# Designing a minibinder against Tahibacter glutaredoxin

Target, glutaredoxin from Tahibacter: MRAKSIAAAILVLGLGFSFNGSAAPVTPAAPAATKAEAVTMYVMPQCGYCEKARDLLTQRGVPWSELDIVASPQAKQEFDKHGGRGTPLLVIGGEVMQGVDPARLDALLRSHGLVKN

Starting binder, 74 residues: DEEEDEEVYARIPFPIDDPEFRRRYRRVARRLRELDPELHREFLDAMLKAESEEEIYMILPYHEYLLRRVERAA

Computed backbone of the complex, before any changes:
């Protein structure tokens, strides 16, 4: 099983498990998410500011992925590497935001083409 | 040591007039100093580097959770 893990950022489909020839376009299935450059949010349980961040992203129609730093040691390592000091920590197009400030969130979303203006 | 914990508290860049917060801070600082010196240092550094009052209130609960994990392992 692993085929997907690291590469779930997905590898190049190379493993071709040849199943139902899903080559279909499997253009990296998560193509858009390729680069996973949408929004990633590092969270932990019972985090009120994480709820605020979820609300803000939902209101703007922006999808995101969550990584729980308590449940995933790898997520914790990434959080630390980004300089995280508490949750939420957002990575938007490769740029890091500690916490959630609506004005900065909007600016980052706009600069990365994730919202219209 | 305990003196350092109190000096850091007094230097937190945003005045926190909240006795419950101070009690929680002191417990976290003391227990981490006893159980996990590296994490204790991270806690103090984070408090001194905070750029807003909101950040202070995010740092404390994060370290309370980490402390619980450390206490269970001890």
């Amino acid at each position: 099983m692993r085929a997907k893990s690291i590469a779930a950022a997905i590898l190049v489909l190379g493993l071709g498990f040849s199943f139902n020839g899903s080559a279909a376009p499997v253009t990296p299935a998560a193509p858009a998410a390729t680069k996973a450059e949408a929004v990633t949010m590092y969270v932990m349980p019972q985090c009120g500011y994480c709820e605020k961040a979820r609300d803000l992203l939902t209101q703007r129609g922006v999808p995101w992925s969550e990584l729980d730093i308590v449940a995933s040691p790898q997520a914790k390592q990434e959080f630390d590497k980004h300089g995280g000091r508490g949750t939420p920590l957002l990575v938007i197009g490769g740029e890091v935001m500690q916490g959630v400030d609506p004005a900065r969130l909007d600016a980052l979303l706009r600069s990365h083409g994730l919202v219209k203006n | 040591d305990e003196e350092e914990d109190e000096e850091v508290y007094a230097r937190i860049p945003f005045p926190i007039d909240d006795p419950e917060f101070r009690r929680r801070y002191r417990r976290v600082a003391r227990r981490l100093r006893e159980l996990d010196p590296e994490l204790h240092r991270e806690f103090l550094d984070a408090m001194l580097k905070a750029e807003s009052e909101e950040e202070i209130y995010m740092i404390l609960p994060y370290h309370e959770y980490l402390l619980r994990r450390v206490e269970r392992a001890a």

The target site is mostly loops: M44 and Q46 to Y49, I69 and V70, G84 to T87, and V100. Helices contribute K52, K76, F79 and D80, and a strand contributes Q98. The binder meets it mainly through helix 4.

All structures and binding outcomes here are computational estimates, and none has been measured. Each candidate is made from the best design so far and compared with it. Changes always refer to binder residues.

## 1. E55→F

Binder E55, on helix 4, forms a salt bridge with target R85. What happens with an aromatic ring here?

Prediction: Binding is about the same, and the change is not kept. F55 lies against target Q98, while binder A46 and I59 lose touch with R85. The new packing may offset these losses and the missing salt bridge.

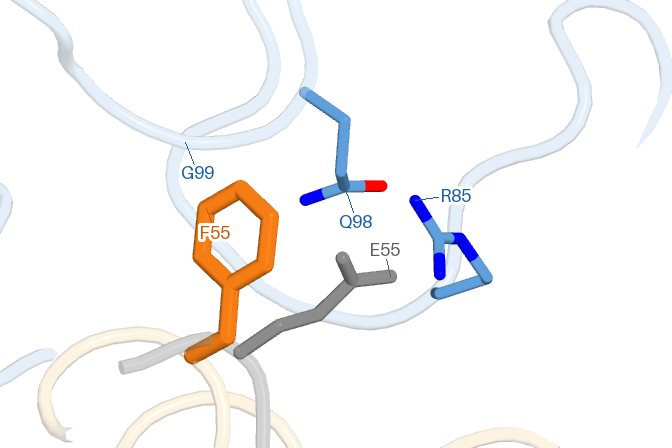
E55→F near target R85, Q98 and G99, with the old side chain gray, the new one orange and target residues blue. Throughout, dashed lines are the polar contacts of just the one model drawn; the description keeps to bonds found in a majority of the models.

## 2. Y62→G + Y65→S

On helix 4, Y62 nestles among target M44, I69, F79, R85 and G86, while Y65 covers M44 and V70. How do small residues fare in their place?

Prediction: The modelled interaction gets weaker, and the binder cannot be placed reliably. Removing both rings probably strips away important hydrophobic contact, though their separate roles are unresolved.

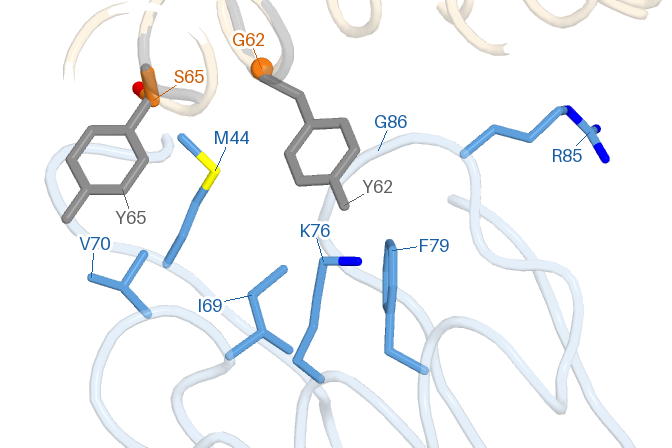
Y62→G + Y65→S laid onto the earlier design's pose, near target M44, I69, V70 and F79.

## 3. Y62→W

Y62 sits between the target's M44, I69 and F79 and its R85–G86 loop. What does a larger ring do?

Prediction: This candidate ranks worse, with no dependable binding pose. Tryptophan may be too bulky, or wrongly shaped, for the space tyrosine fills.

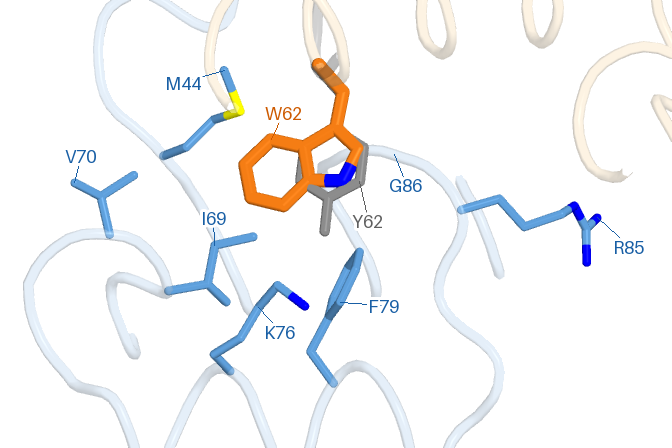
Y62→W laid onto the earlier design's pose, near target M44, I69, F79 and R85.

## 4. A46→K

Binder A46, on helix 3, rests against target R85. How does lysine compare?

Prediction: Binding is weaker, and the pose becomes uncertain. A long, positive side chain could both crowd and repel the arginine.

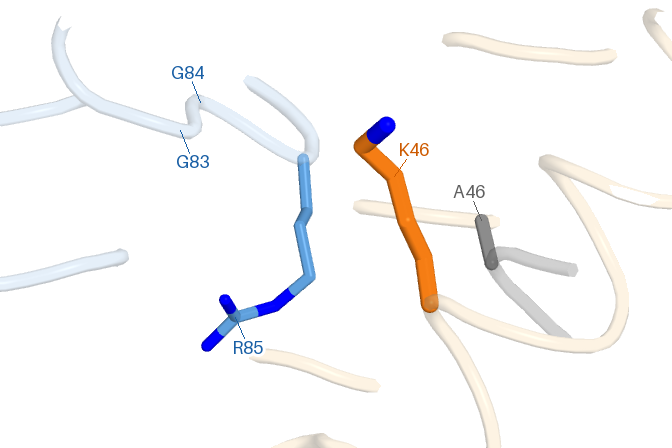
A46→K beside target G83, G84 and R85.

## 5. E54→W + P61→F

On helix 4, E54 contacts target Y49, and P61 only grazes M44. What follows from making both aromatic?

Prediction: The ranking hardly moves, so the starting design stays. W54 touches target Y49 and V100, and F61 reaches M44, Q46 and C47. Extra contact alone evidently need not bring a gain.

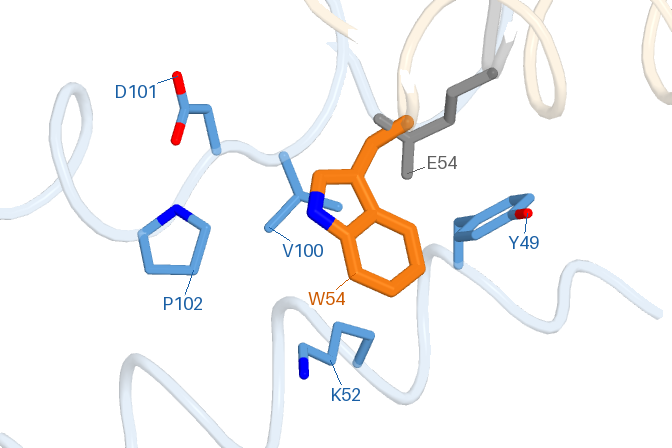
E54→W near target Y49, K52 and V100.

## 6. M58→W

M58, on helix 4, lies against target Y49 and G99. How does tryptophan fare here?

Prediction: The change is expected to reduce affinity, and no reliable pose emerges. A rigid double ring may not fit where flexible methionine does.

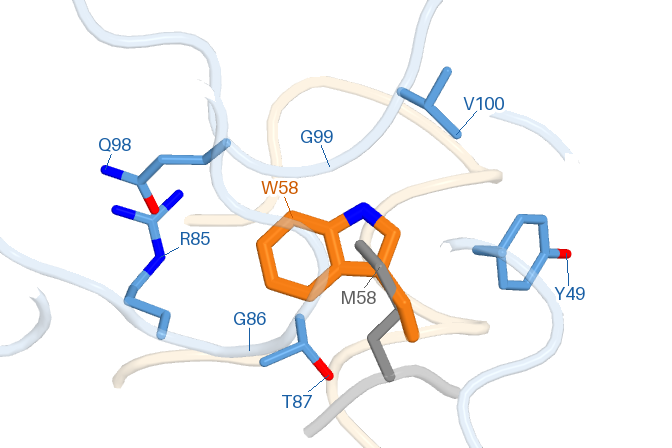
M58→W near target Y49, T87 and G99.

## 7. Y57→S

Y57, on helix 4, has no consistent contact with the target. Does its size matter?

Prediction: Binding is essentially unchanged, and Y57 stays. S57 does touch target Y49, but that contact seems to add little.

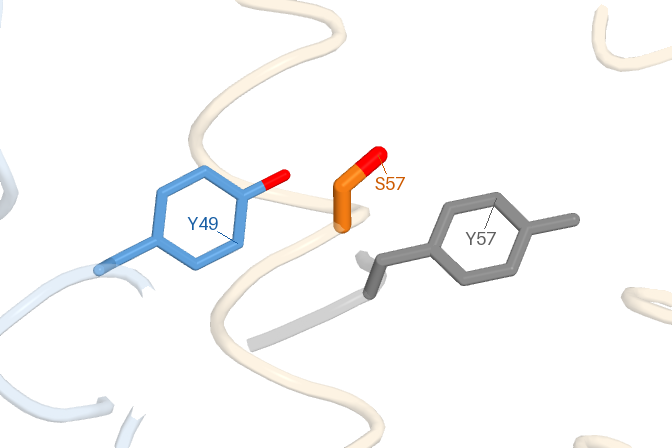
Y57→S beside target Y49.

## 8. Y57→F

The same tyrosine, with no lasting target contact, now loses only its hydroxyl. What is the effect?

Prediction: The candidate ranks about level and is not kept. F57 just brushes target Y49. Together with the serine result, this suggests a tolerant position at the interface edge.

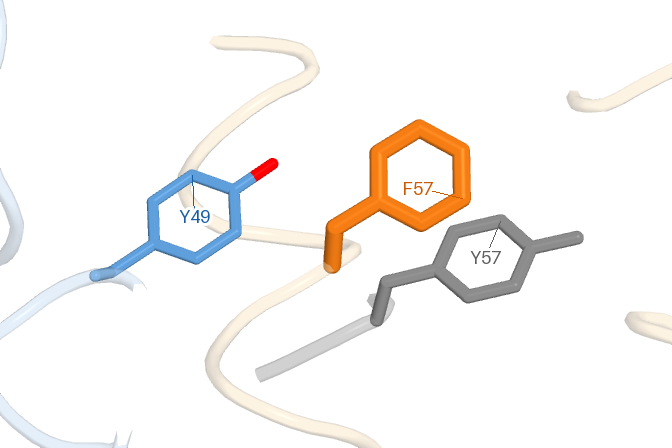
Y57→F beside target Y49.

## 9. M58→S + P61→E

M58 contacts target Y49 and G99, while P61 skims M44. What happens when both become polar?

Prediction: The modelled interaction gets stronger, and both changes are carried forward. S58 hydrogen-bonds to the backbone of target T87, and E61 to that of G48. Binder E54 also gains contact with target K52.

Loops often expose backbone groups that need polar partners, which may explain the gain. Replacing proline could also steady the helix. Neither change can be credited alone.

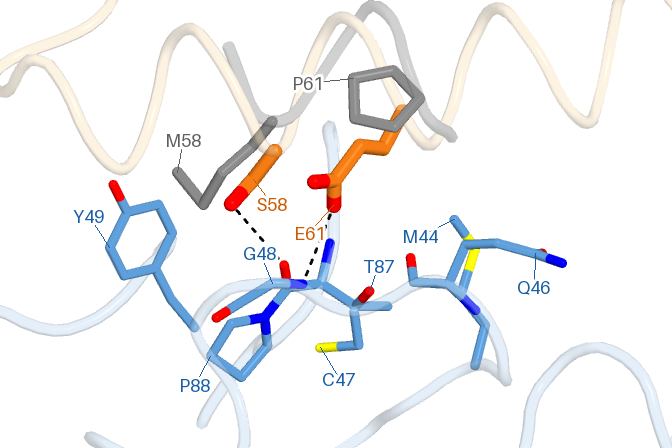
M58→S + P61→E near target C47, G48, Y49 and T87.

## 10. I59→Y

I59, on helix 4, leans on target R85. How does tyrosine compare?

Prediction: This change is expected to enhance affinity and joins the best design so far. Y59 lies against target R85 and Q98 and hydrogen-bonds to R85. Binder E55 loses its salt bridge to R85 and its packing with Q98. A ring that offers both a broad face and a hydroxyl apparently outweighs those losses.

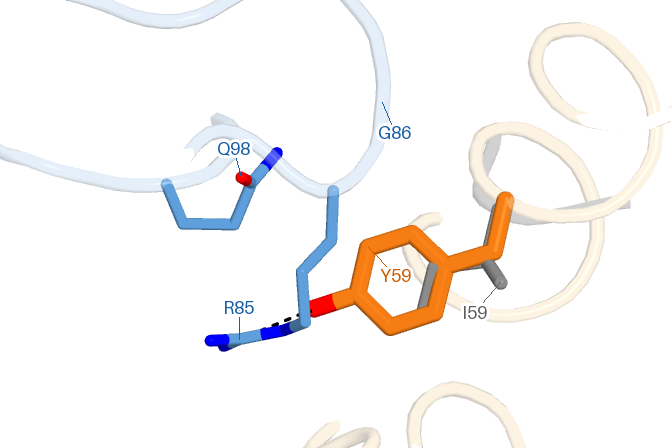
I59→Y beside target R85, G86 and Q98.

## 11. Y65→M

Y65 covers target M44 and V70. What does a flexible, nonpolar chain do there?

Prediction: Binding is stronger, so M65 is kept. It touches the same residues, and binder R69 gains a hydrogen bond to the backbone of target V70. Methionine may mould to this hydrophobic patch more easily and let the helix settle.

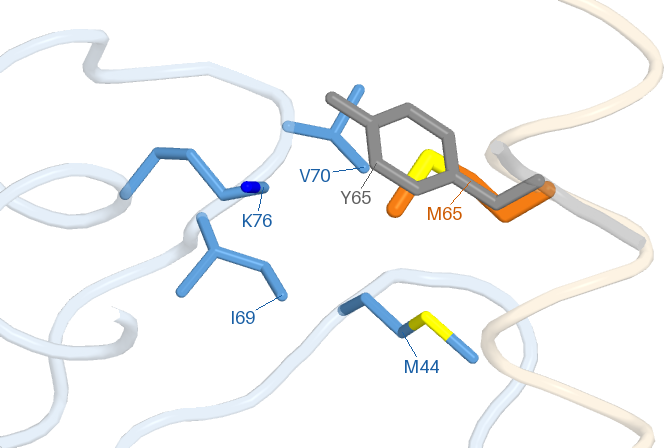
Y65→M near target M44, I69 and V70.

## 12. E61→R

E61 contacts target C47 and hydrogen-bonds to the G48 backbone. What does reversing its charge do?

Prediction: The modelled interaction gets far weaker. R61 rests on target M44 instead, and both earlier contacts are gone. Backbone NH groups in this loop probably welcome a carboxylate and are poorly matched to a long, positive side chain.

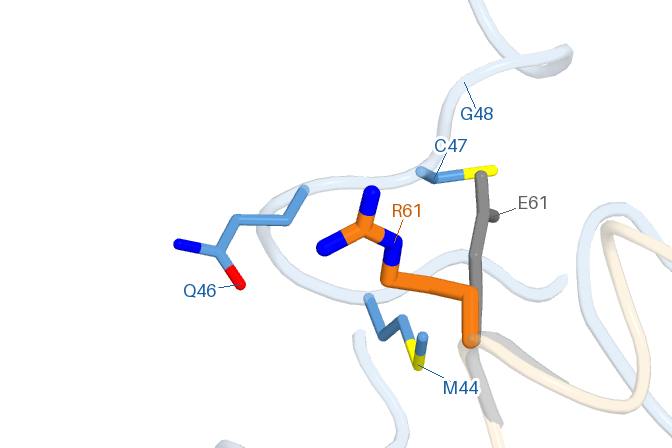
E61→R near target M44, C47 and G48.

## 13. Y59→L + L66→V

Y59 hydrogen-bonds to target R85 and contacts R85, G86 and Q98. L66, also on helix 4, only brushes K76. How do smaller aliphatic residues fare?

Prediction: The pair ranks worse. L59 still touches R85 and Q98 but cannot make the hydrogen bond, and V66 has no lasting target contact. Binder E55 regains its salt bridge, while Y62 loses the hydrogen bond and packing it has by now formed with target K76. The result fits a preference for tyrosine at 59, though V66 may share the cost.

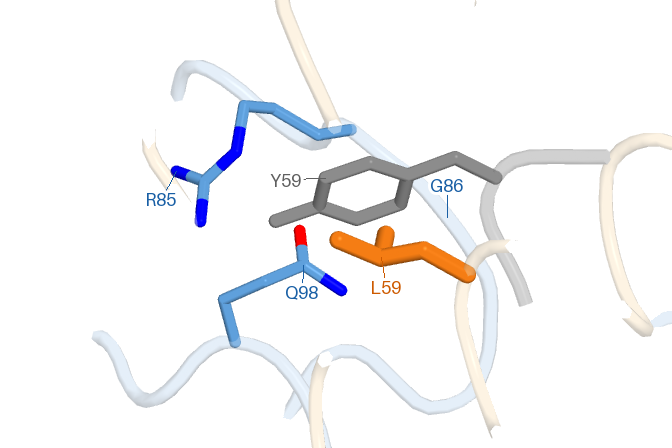
Y59→L beside target R85, G86 and Q98.

## 14. H40→Y + M65→F

H40, on helix 3, makes no regular target contact, while M65 covers target M44 and V70. What happens with tyrosine and phenylalanine in these places?

Prediction: Binding is much weaker. Y40 stays off the target, and F65 touches M44 and V70. However, binder Y62 loses its hold on target K76, and binder R69 loses its bond to V70. A rigid ring at 65 may shift the helix, but an effect of Y40 on the binder's fold cannot be excluded.

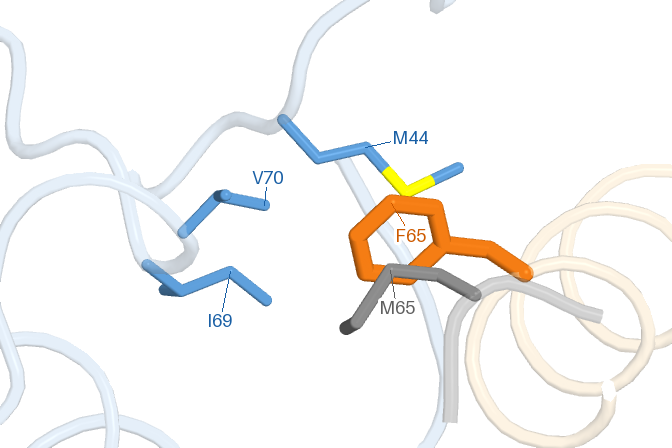
M65→F near target M44, I69 and V70.

## 15. E55→Q + H63→Y

E55 now only grazes target Q98, and H63, also on helix 4, skims R85. What do an amide and a tyrosine bring?

Prediction: The candidate ranks better, and both changes are retained. Q55 lies against Q98 and hydrogen-bonds to its backbone, while Y63 remains marginal to R85. Unlike a carboxylate, an amide can donate a hydrogen bond as well as accept one. That is a plausible source of the gain, although the changes are not tested separately.

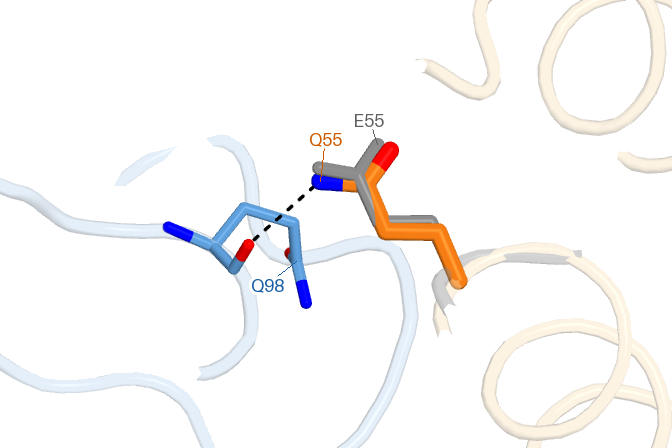
E55→Q beside target Q98.

## 16. E61→D

E61 touches target C47 and bonds to the G48 backbone. What happens with the same charge on a shorter chain?

Prediction: Affinity is about the same, and E61 stays. D61 makes only glancing contact with target M44, Q46 and G48, without the hydrogen bond. Given the arginine result, negative charge near this loop may matter more than that particular bond.

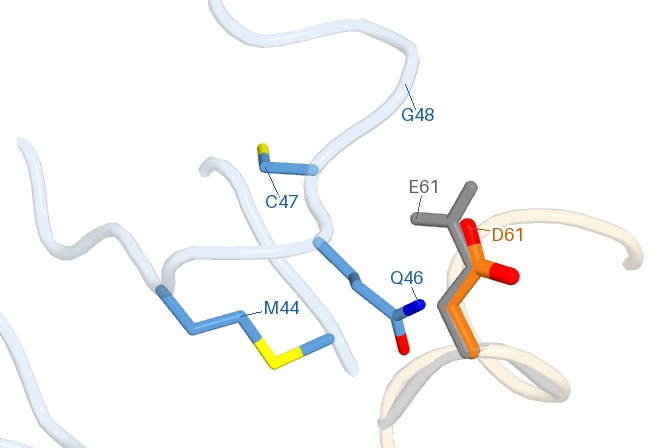
E61→D near target M44, Q46, C47 and G48.

## 17. R69→H

Binder R69, on helix 4, hydrogen-bonds to the backbone of target V70. How does histidine compare?

Prediction: The modelled interaction holds about steady, and R69 stays. H69 has no consistent target contact. Binder S58 also loses its bond to T87, and Y59 its contact with G86. The contacts do not explain why these losses cost so little.

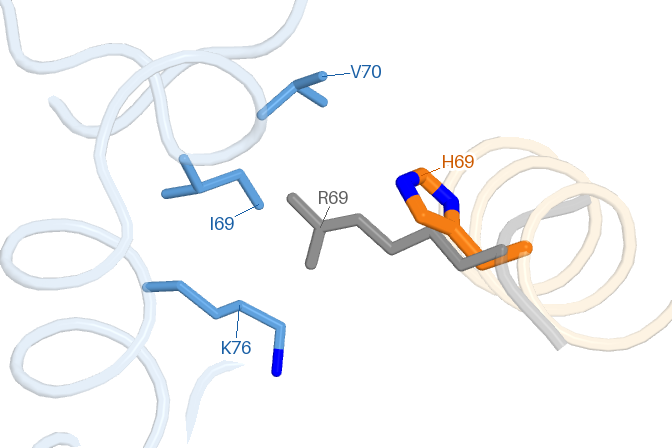
R69→H near target I69, V70 and K76.

## What this target wants from a binder

The best design overall is candidate 15, carrying E55→Q + M58→S + I59→Y + P61→E + H63→Y + Y65→M. Its predicted binding is far stronger than that of the starting design, and its interface is modelled with confidence.

Final sequence: DEEEDEEVYARIPFPIDDPEFRRRYRRVARRLRELDPELHREFLDAMLKAESEEQIYSYLEYYEMLLRRVERAA

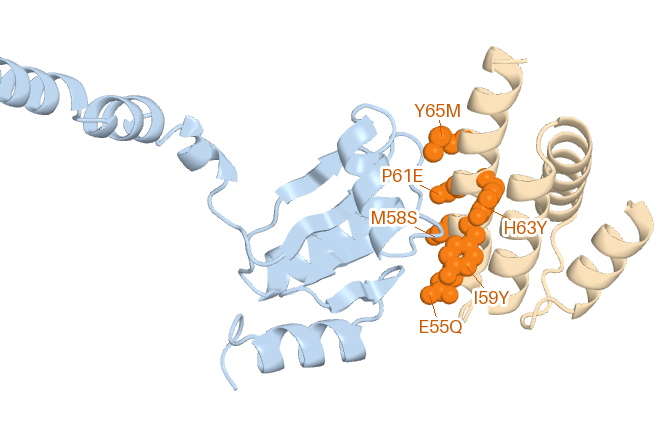
The final complex, with the target pale blue, the binder pale orange and side chains that differ from the start as orange spheres.

The predictions favor an interface built along binder helix 4. Y62 sits among target M44, I69, K76, F79, R85 and G86 and hydrogen-bonds to K76. Beside it, they favor tyrosine at 59, to pack against and bond with target R85, and flexible methionine at 65, over target M44 and V70.

Around this core, they favor polar side chains facing the target's backbone: an acid at 61 near G48, a small serine at 58 near T87, and glutamine at 55 near Q98. Support for the latter two comes only from paired changes. At the edges, binder A46 rests on target R85, and binder E54 contacts Y49 and forms a salt bridge with K52. Positions 57 and 69 tolerate the substitutions tried.

The predictions argue against tryptophan at 58 or 62, lysine at 46, removing the rings at 62 and 65 together, and especially arginine at 61. Leucine at 59 and phenylalanine at 65 also call for caution, though each is tested only alongside another change.